The target was a MerR-family transcriptional regulator from Deinococcus, or possibly one domain of it. The binding site was a largely helical surface on which small and hydrophobic side chains lay among charged ones, and the binder was a nanobody (VHH) of 125 residues. All structures were computed, and every effect on binding was a prediction drawn from the modelled interface rather than a measurement.

Target sequence: MSAPIPLSIQEAAARLGVSPHTLRYYDREGLLDVPRASGGERRYSERELTLLRFLLHLRGTGMGMAGLRAYMALVREGEHTAPERRALLVAHEREVEARLLELQADLGAIRAKIARYDAHLGCDGAPARPVLDGPVLAAQRAAPPEVNA

Starting nanobody sequence: DVQLVESGGGLVQPGGSLRLSCAASGRPVIVRAMGWFRQAPGKAREFVVAIDVFGKTIDAVSLEGRFTISRDNAKNTVYLQINSLRPEDTAVYYCASGPPVIPDVGTFTSGVAYWGQGTLVTVSS

Predicted structure:
Amino acid sequence: MSAPIPLSIQEAAARLGVSPHTLRYYDREGLLDVPRASGGERRYSERELTLLRFLLHLRGTGMGMAGLRAYMALVREGEHTAPERRALLVAHEREVEARLLELQADLGAIRAKIARYDAHLGCDGAPARPVLDGPVLAAQRAAPPEVNA
Amino acid sequence: DVQLVESGGGLVQPGGSLRLSCAASGRPVIVRAMGWFRQAPGKAREFVVAIDVFGKTIDAVSLEGRFTISRDNAKNTVYLQINSLRPEDTAVYYCASGPPVIPDVGTFTSGVAYWGQGTLVTVSS
């Protein structure tokens, strides 16, 4: 059974799949104002977990701290900043798409090298290994492996 | 409402350096792209350099990298470092605030929502 909300920092880190150090860093950098109990320990509600999960997505796709700070500052200003927040995410989307294309090209080069070794070693028809489909350009395709929420 | 106040202009000799400041109020500089423009006497205002919320910078290629933008989030201030000053750099320098990202110079320029009053830089021997 999962621990009840609000979570301690250890419980939140475990649930998000990160270290407690990561969560302490985000709090020190002012990304998210995490409430504290009277003893000073951080308390993570569903709201904090939802925001952190999204920030971890942004971080995992390569957004730097400047972008994370700008996004959260806009969130704190209120609903009226939705167009500015959208503009930030659209710009980030373009950067992620560019990285995906580069990574796909690099994967293609790796696969070509493997094929040359297969041919050189006489391994035509080698046992199947899991491979991902071609370019991932649409949102309906699965995220690249190893991207944490 | 955003207000931008430039300072640091003055008389400098060719080859010198100067640092201009732009103190912003109203909104944090981290949520908008910030930039510098200049207007020489009798000429149109021209783009110098800008920095977006991600820290990405774009500068006018004709200025040969002599102009560097930076910001200090704690002071809510943006800076323009001008090196190797030339007489043709004589102009009123304006701080500007636009949307959060800078797709290109033209889009940034047309998207500027707030302008400072300007600070005069005079380069003479």
């Amino acid at each position: 059974m999962s621990a009840p909300i609000p979570l301690s920092i250890q419980e939140a880190a475990a649930r998000l799949g990160v270290s407690p150090h990561t969560l302490r860093y985000y709090d020190r950098e002012g990304l998210l104002d995490v409430p504290r109990a009277s003893g000073g320990e951080r308390r993570y509600s569903e709201r904090e977990l939802t925001l952190l999960r999204f920030l971890l997505h942004l971080r995992g796709t390569g957004m730097g701290m400047a972008g994370l700070r700008a996004y959260m500052a806009l969130v704190r200003e209120g609903e009226h900043t939705a167009p500015e927040r959208r503009a930030l995410l659209v710009a980030h989307e373009r950067e992620v798409e560019a990285r995906l294309l580069e990574l796909q090209a690099d994967l293609g080069a790796i696969r070509a090298k493997i094929a040359r070794y297969d041919a050189h070693l006489g391994c035509d028809g080698a046992p199947a290994r899991p491979v991902l489909d071609g370019p991932v350009l649409a949102a309906q395709r699965a995220a690249p492996p190893e991207v944490n929420a | 409402d955003v207000q931008l106040v430039e300072s640091g202009g003055g008389l400098v000799q060719p080859g010198g350096s100067l640092r201009l400041s732009c103190a912003a109020s109203g909104r944090p500089v981290i949520v908008r792209a910030m930039g510098w423009f200049r207007q020489a006497p009798g000429k149109a205002r021209e783009f110098v350099v800008a920095i977006d919320v991600f820290g990405k910078t774009i500068d006018a290629v004709s200025l040969e990298g002599r102009f560097t933008i930076s910001r200090d989030n704690a002071k809510n201030t943006v800076y323009l470092q001008i090196n190797s000053l030339r007489p043709e750099d004589t102009a009123v320098y304006y701080c500007a605030s636009g949307p959060p990202v800078i797709p290109d110079v033209g889009t940034f320029t047309s998207g500027v929502a707030y302008w400072g009053q300007g600070t005069l830089v005079t380069v003479s021997s």

Residues were numbered sequentially along each chain, not by an antibody scheme. In the starting model, the nanobody's CDR1 formed salt bridges from Arg27 to target Glu77 and Glu84 and from Arg32 to Glu84, while Ile30 rested on Arg69 and Val31 on Leu74. CDR2 contributed Val53 and Phe54, which met a nonpolar patch around target Leu88. In CDR3, Pro100 lay against Glu84 and Val101 against Ala91. Each mutant carried a single change to the incumbent, the best design up to that point, and was compared with it.

Bearing the Val53→Ile change in CDR2, the nanobody was predicted to bind the target far less strongly. Val53 had packed against target Ala70 and Leu88, whereas the mutant could not be placed on the target with confidence. Isoleucine keeps the β-branched, hydrophobic character of valine and is only a methylene larger, so the result suggested a snug site with little spare room. The starting design remained the incumbent.

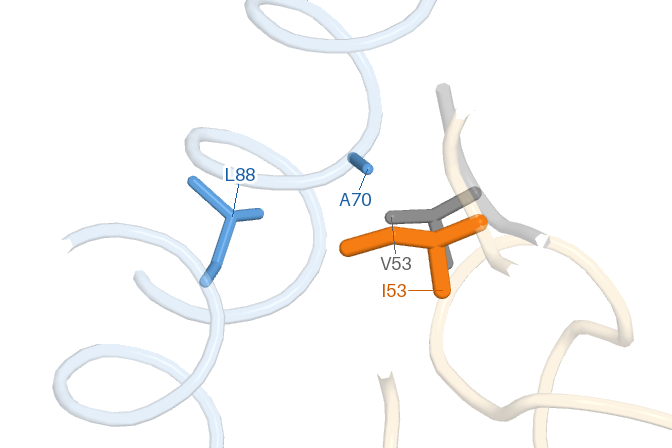
Val53→Ile beside target Ala70 and Leu88, with the old side chain in gray, the new one in orange and the target's residues in blue. Throughout, dashed lines are the polar contacts of just the one model drawn; only those that persist from model to model count as bonds in the text.

Phe54→Tyr, at the next CDR2 position, was expected to render the nanobody much less potent at binding than the incumbent. The phenylalanine ring had covered target Met63, Gly67, Leu88 and Ala91, but no reliable binding mode emerged with tyrosine. The added hydroxyl lengthens the side chain and is costly to bury without a hydrogen-bond partner, and either property could have been unwelcome on this nonpolar patch. Phe54 was retained.

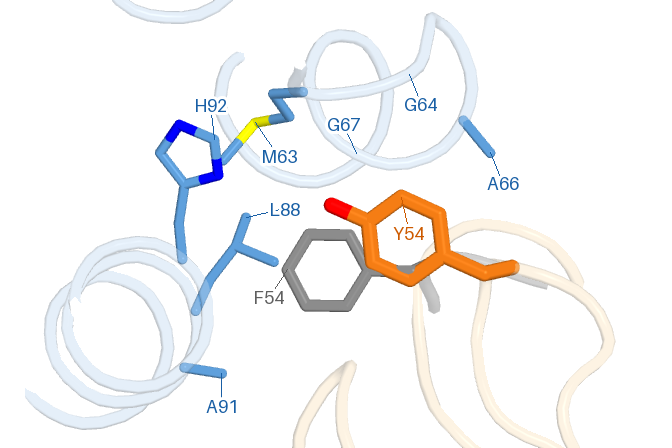
Phe54→Tyr among target residues including Met63, Gly67, Leu88, Ala91 and His92.

In the computational screen, Arg32→Asn in CDR1 was predicted to strengthen binding. Arg32 had formed a salt bridge with target Glu84, which the shorter, neutral asparagine only grazed. The contacts alone did not explain the gain. One possibility was that a long, charged side chain cost more to desolvate and immobilize here than its ion pair returned, particularly as nanobody Arg27 already paired with the same glutamate. This mutant became the incumbent.

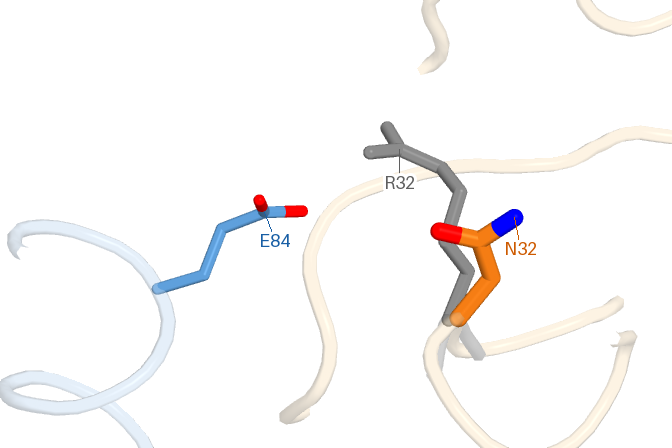
Arg32→Asn near target Glu84.

Introduced into the Asn32 design, Phe54→Trp was a large setback for predicted binding. Tryptophan still reached target Gly67, Leu88 and Ala91 but lost the contact that phenylalanine had made with Met63. Nanobody Pro100 and Val101 both gained contact with Leu88, without making up the difference. The bulkier indole may have forced the loops to settle differently on the target, so that the new contacts reflected a shifted fit. The change was discarded.

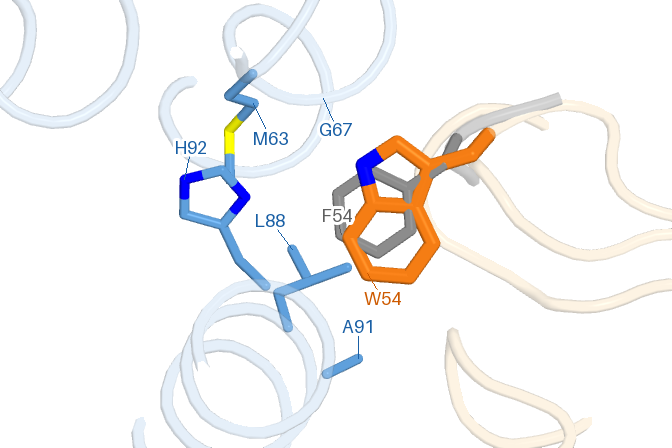
Phe54→Trp with target Met63, Gly67, Leu88, Ala91 and His92.

With Phe54→Leu, predicted binding went down. Leucine preserved the packing against target Met63 and Leu88 but no longer reached Gly67 or Ala91. Glycine and alanine leave shallow stretches of helix surface that a flat ring can cover, and a smaller, branched side chain probably left these unfilled. The penalty was milder than with tyrosine or tryptophan, but the incumbent kept its phenylalanine.

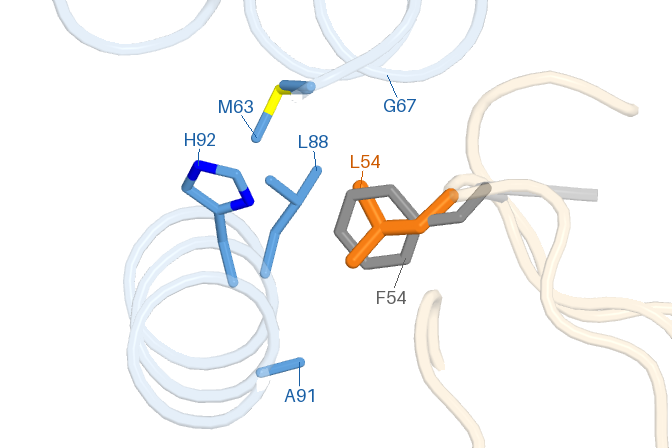
Phe54→Leu with target Met63, Gly67, Leu88, Ala91 and His92.

Val31→Ser in CDR1 was, by computation, a large regression from the incumbent. Val31 had been seated against target Ala73 and Leu74, and with serine the model found no dependable arrangement of the complex. A small hydroxyl-bearing side chain offers little to two aliphatic neighbours, which suggested that this hydrophobic contact helped to anchor CDR1. Valine stayed in place.

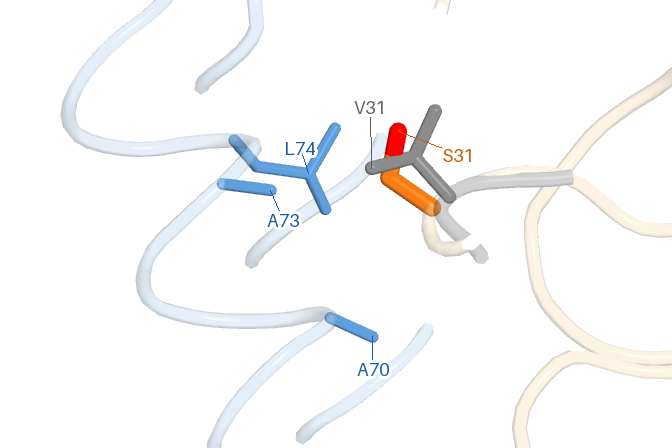
Val31→Ser beside target Ala70, Ala73 and Leu74.

Carrying Pro100→Lys in CDR3, the nanobody was modelled as a much weaker binder. Pro100 had packed against target Glu84. Although a lysine could in principle have paired with that carboxylate, the mutant's position on the target was left uncertain. Proline restricts the backbone and presents a compact ring, and replacing it with a long, flexible side chain may have disturbed both the shape of the loop and its fit. The change was not carried forward.

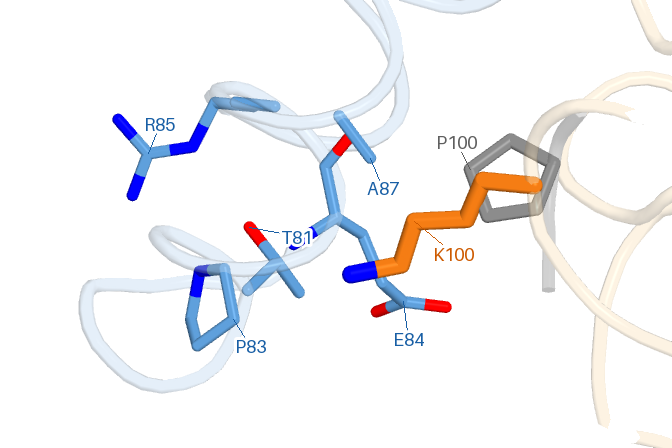
Pro100→Lys, with the mutant laid onto the earlier design's pose, near target Thr81, Pro83, Glu84, Arg85 and Ala87.

Gly55→Glu in CDR2 was expected to make the nanobody more potent at binding than the incumbent. Gly55 had made no consistent contact with the target, whereas glutamate packed against Ala66, although the neighbouring Phe54 lost its contact with target Ala91. No salt bridge was involved. The methylenes of glutamate plausibly extended the interface while the carboxylate stayed in solvent, and replacing glycine may also have steadied the loop. The mutant, now carrying Asn32 and Glu55, became the incumbent.

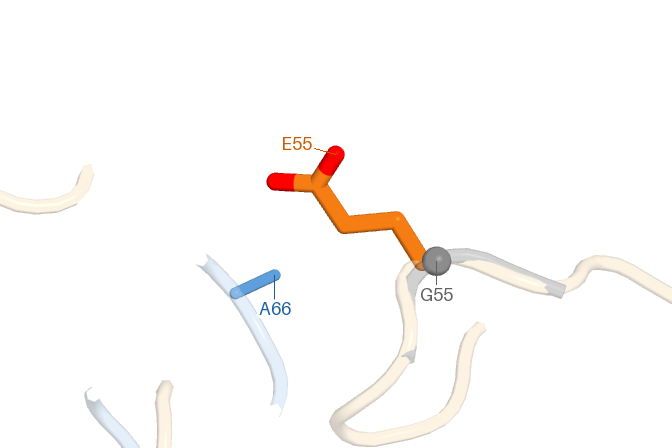
Gly55→Glu beside target Ala66.

In the screen, Val112→Ala in CDR3 was predicted to leave binding essentially unchanged. Neither valine nor alanine made steady contact with the target from this position, so trimming the side chain presumably removed nothing that the interface used. With no clear advantage to the mutant, the incumbent stood.

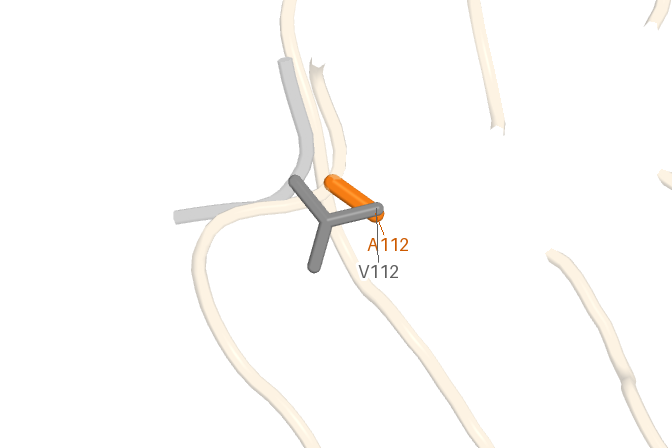
Val112→Ala, with no target residue close enough to be drawn.

Placed in CDR1, Ile30→Thr was a setback for modelled binding. Ile30 had lain against target Arg69 and Ala73, while threonine merely brushed Ala70, and the adjacent Val31 also lost its contact with Ala73. Threonine is β-branched like isoleucine but shorter and more polar. It probably could not provide the same nonpolar surface to the alanine and the aliphatic stem of the arginine. Ile30 was kept.

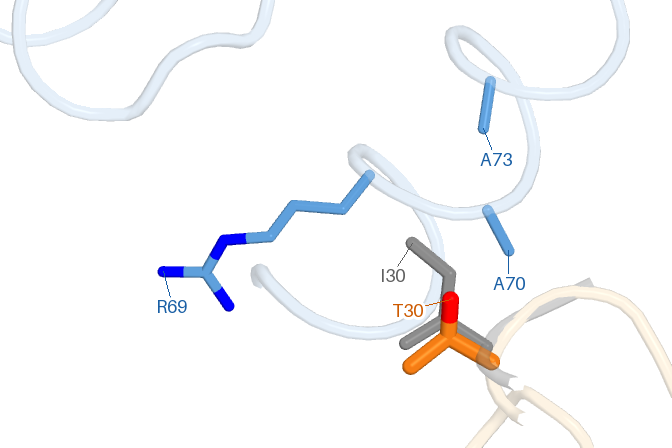
Ile30→Thr beside target Arg69, Ala70 and Ala73.

With Phe54→Ser, computed binding fell sharply. In the incumbent, the ring had rested on target Met63, Gly67 and Leu88, and without it no well-defined complex was obtained. Serine supplied neither the volume nor the hydrophobicity to cover this patch. Together with the tyrosine, tryptophan and leucine mutants, it pointed to a site closely matched to the size and nonpolar face of phenylalanine. The incumbent was unchanged.

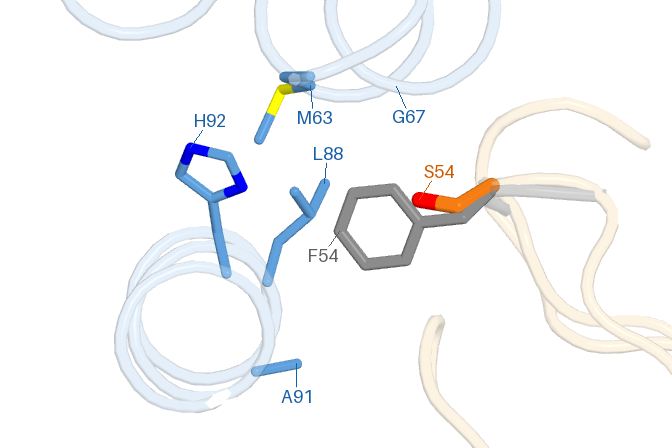
Phe54→Ser with target Met63, Gly67, Leu88, Ala91 and His92.

Asn32→Met in CDR1 was a predicted improvement on the incumbent. Asparagine had made only glancing contact with target Glu84, and methionine made no steady contact with the target at all. Elsewhere, nanobody Phe54 regained target Ala91, and Lys56 in CDR2 formed a salt bridge with target Glu95. The benefit therefore appeared to be indirect, perhaps through the way the loops were supported and presented. Predicted binding had now risen twice as position 32 lost contact with Glu84, which suggested that this pairing was dispensable. The mutant, with Met32 and Glu55, became the incumbent.

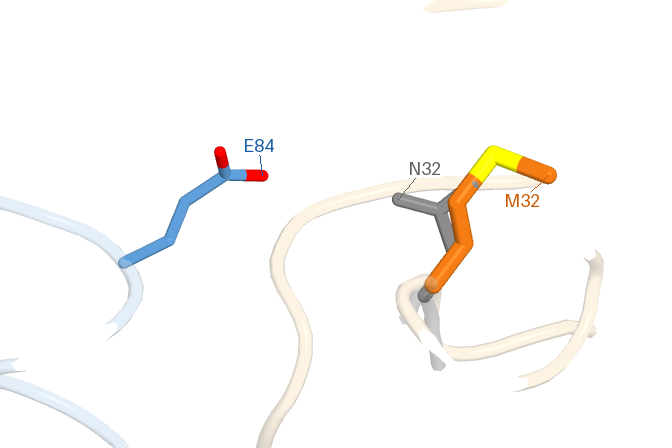
Asn32→Met near target Glu84.

Bearing Pro28→Ser in CDR1, the nanobody was predicted to bind with about the same strength. Pro28 had been in marginal contact with target Glu77; serine made no lasting contact, and nanobody Arg27 gained packing against that glutamate. This proline at the edge of the interface seemed to contribute little, or its loss was offset by the adjustment of Arg27. The change was not adopted.

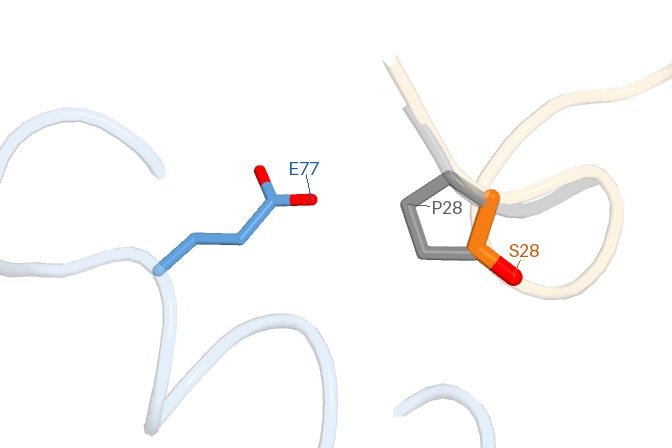
Pro28→Ser near target Glu77.

Pro100→Thr in CDR3 was expected to leave the nanobody far less potent at binding than the incumbent. Where proline had packed against target Glu84, threonine hydrogen-bonded to it and also packed against Leu88. In CDR2, however, Val53 lost target Leu88 and Phe54 lost Met63. The local gains thus came at the expense of the central hydrophobic contacts. As with lysine, the likely inference was that proline's shape and rigidity mattered more than a polar partner for Glu84, and Pro100 was retained.

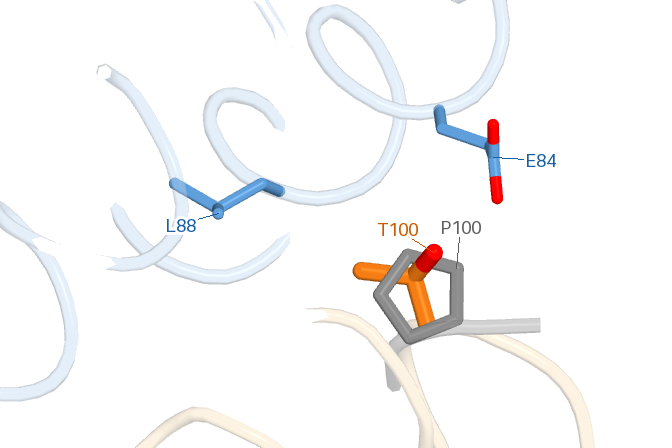
Pro100→Thr beside target Glu84 and Leu88.

In the screen, Glu55→Phe in CDR2 was predicted to weaken binding. Phenylalanine packed against target Ala66, as glutamate had, and nanobody Arg27 gained packing against Glu77, but Val53 lost target Leu88 and Phe54 lost Ala91. The bulky ring may have nudged CDR2 away from its best fit, where a slimmer, flexible glutamate could be accommodated. Glu55 was kept.

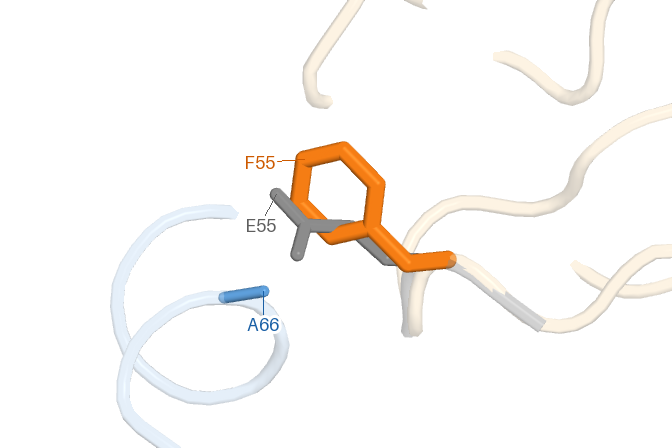
Glu55→Phe beside target Ala66.

The best design overall was the incumbent that arose with Asn32→Met. It differed from the start by Arg32→Met and Gly55→Glu, was predicted to bind far better than the starting nanobody, and had a confidently modelled interface.

Final nanobody sequence: DVQLVESGGGLVQPGGSLRLSCAASGRPVIVMAMGWFRQAPGKAREFVVAIDVFEKTIDAVSLEGRFTISRDNAKNTVYLQINSLRPEDTAVYYCASGPPVIPDVGTFTSGVAYWGQGTLVTVSS

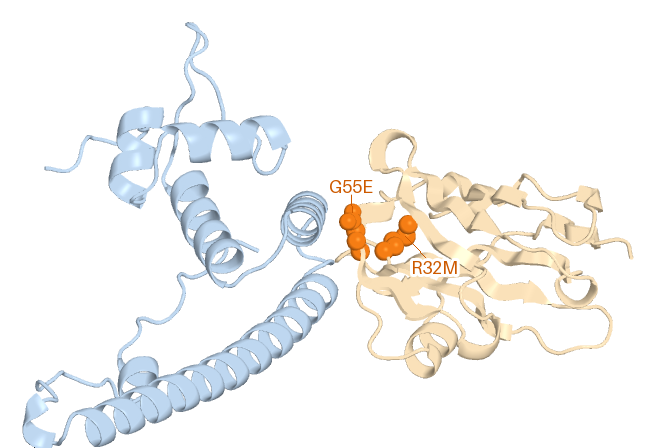
The whole final complex, with the target in pale blue, the nanobody in pale orange and the side chains that differ from the start as orange spheres.

Taken together, the predictions favored a closely fitted hydrophobic core on the nanobody: phenylalanine at 54 over target Met63, Gly67, Leu88 and Ala91, and a side chain no larger than valine at 53 against Ala70 and Leu88. They also favored aliphatic Ile30 and Val31 against target Arg69, Ala73 and Leu74, and proline at 100 against Glu84. Glutamate was preferred to glycine or phenylalanine at 55, beside target Ala66, and methionine to asparagine or arginine at 32. Nanobody Val101 on Ala91 and the salt bridges from Arg27 to Glu77 and Glu84 and from Lys56 to Glu95 completed the modelled interface, although these positions were never varied. Positions 28 and 112 tolerated the changes tried. The predictions argued against added bulk at 53 to 55, against smaller or more polar side chains at 30, 31 and 54, and against giving up Pro100 for a polar partner to Glu84.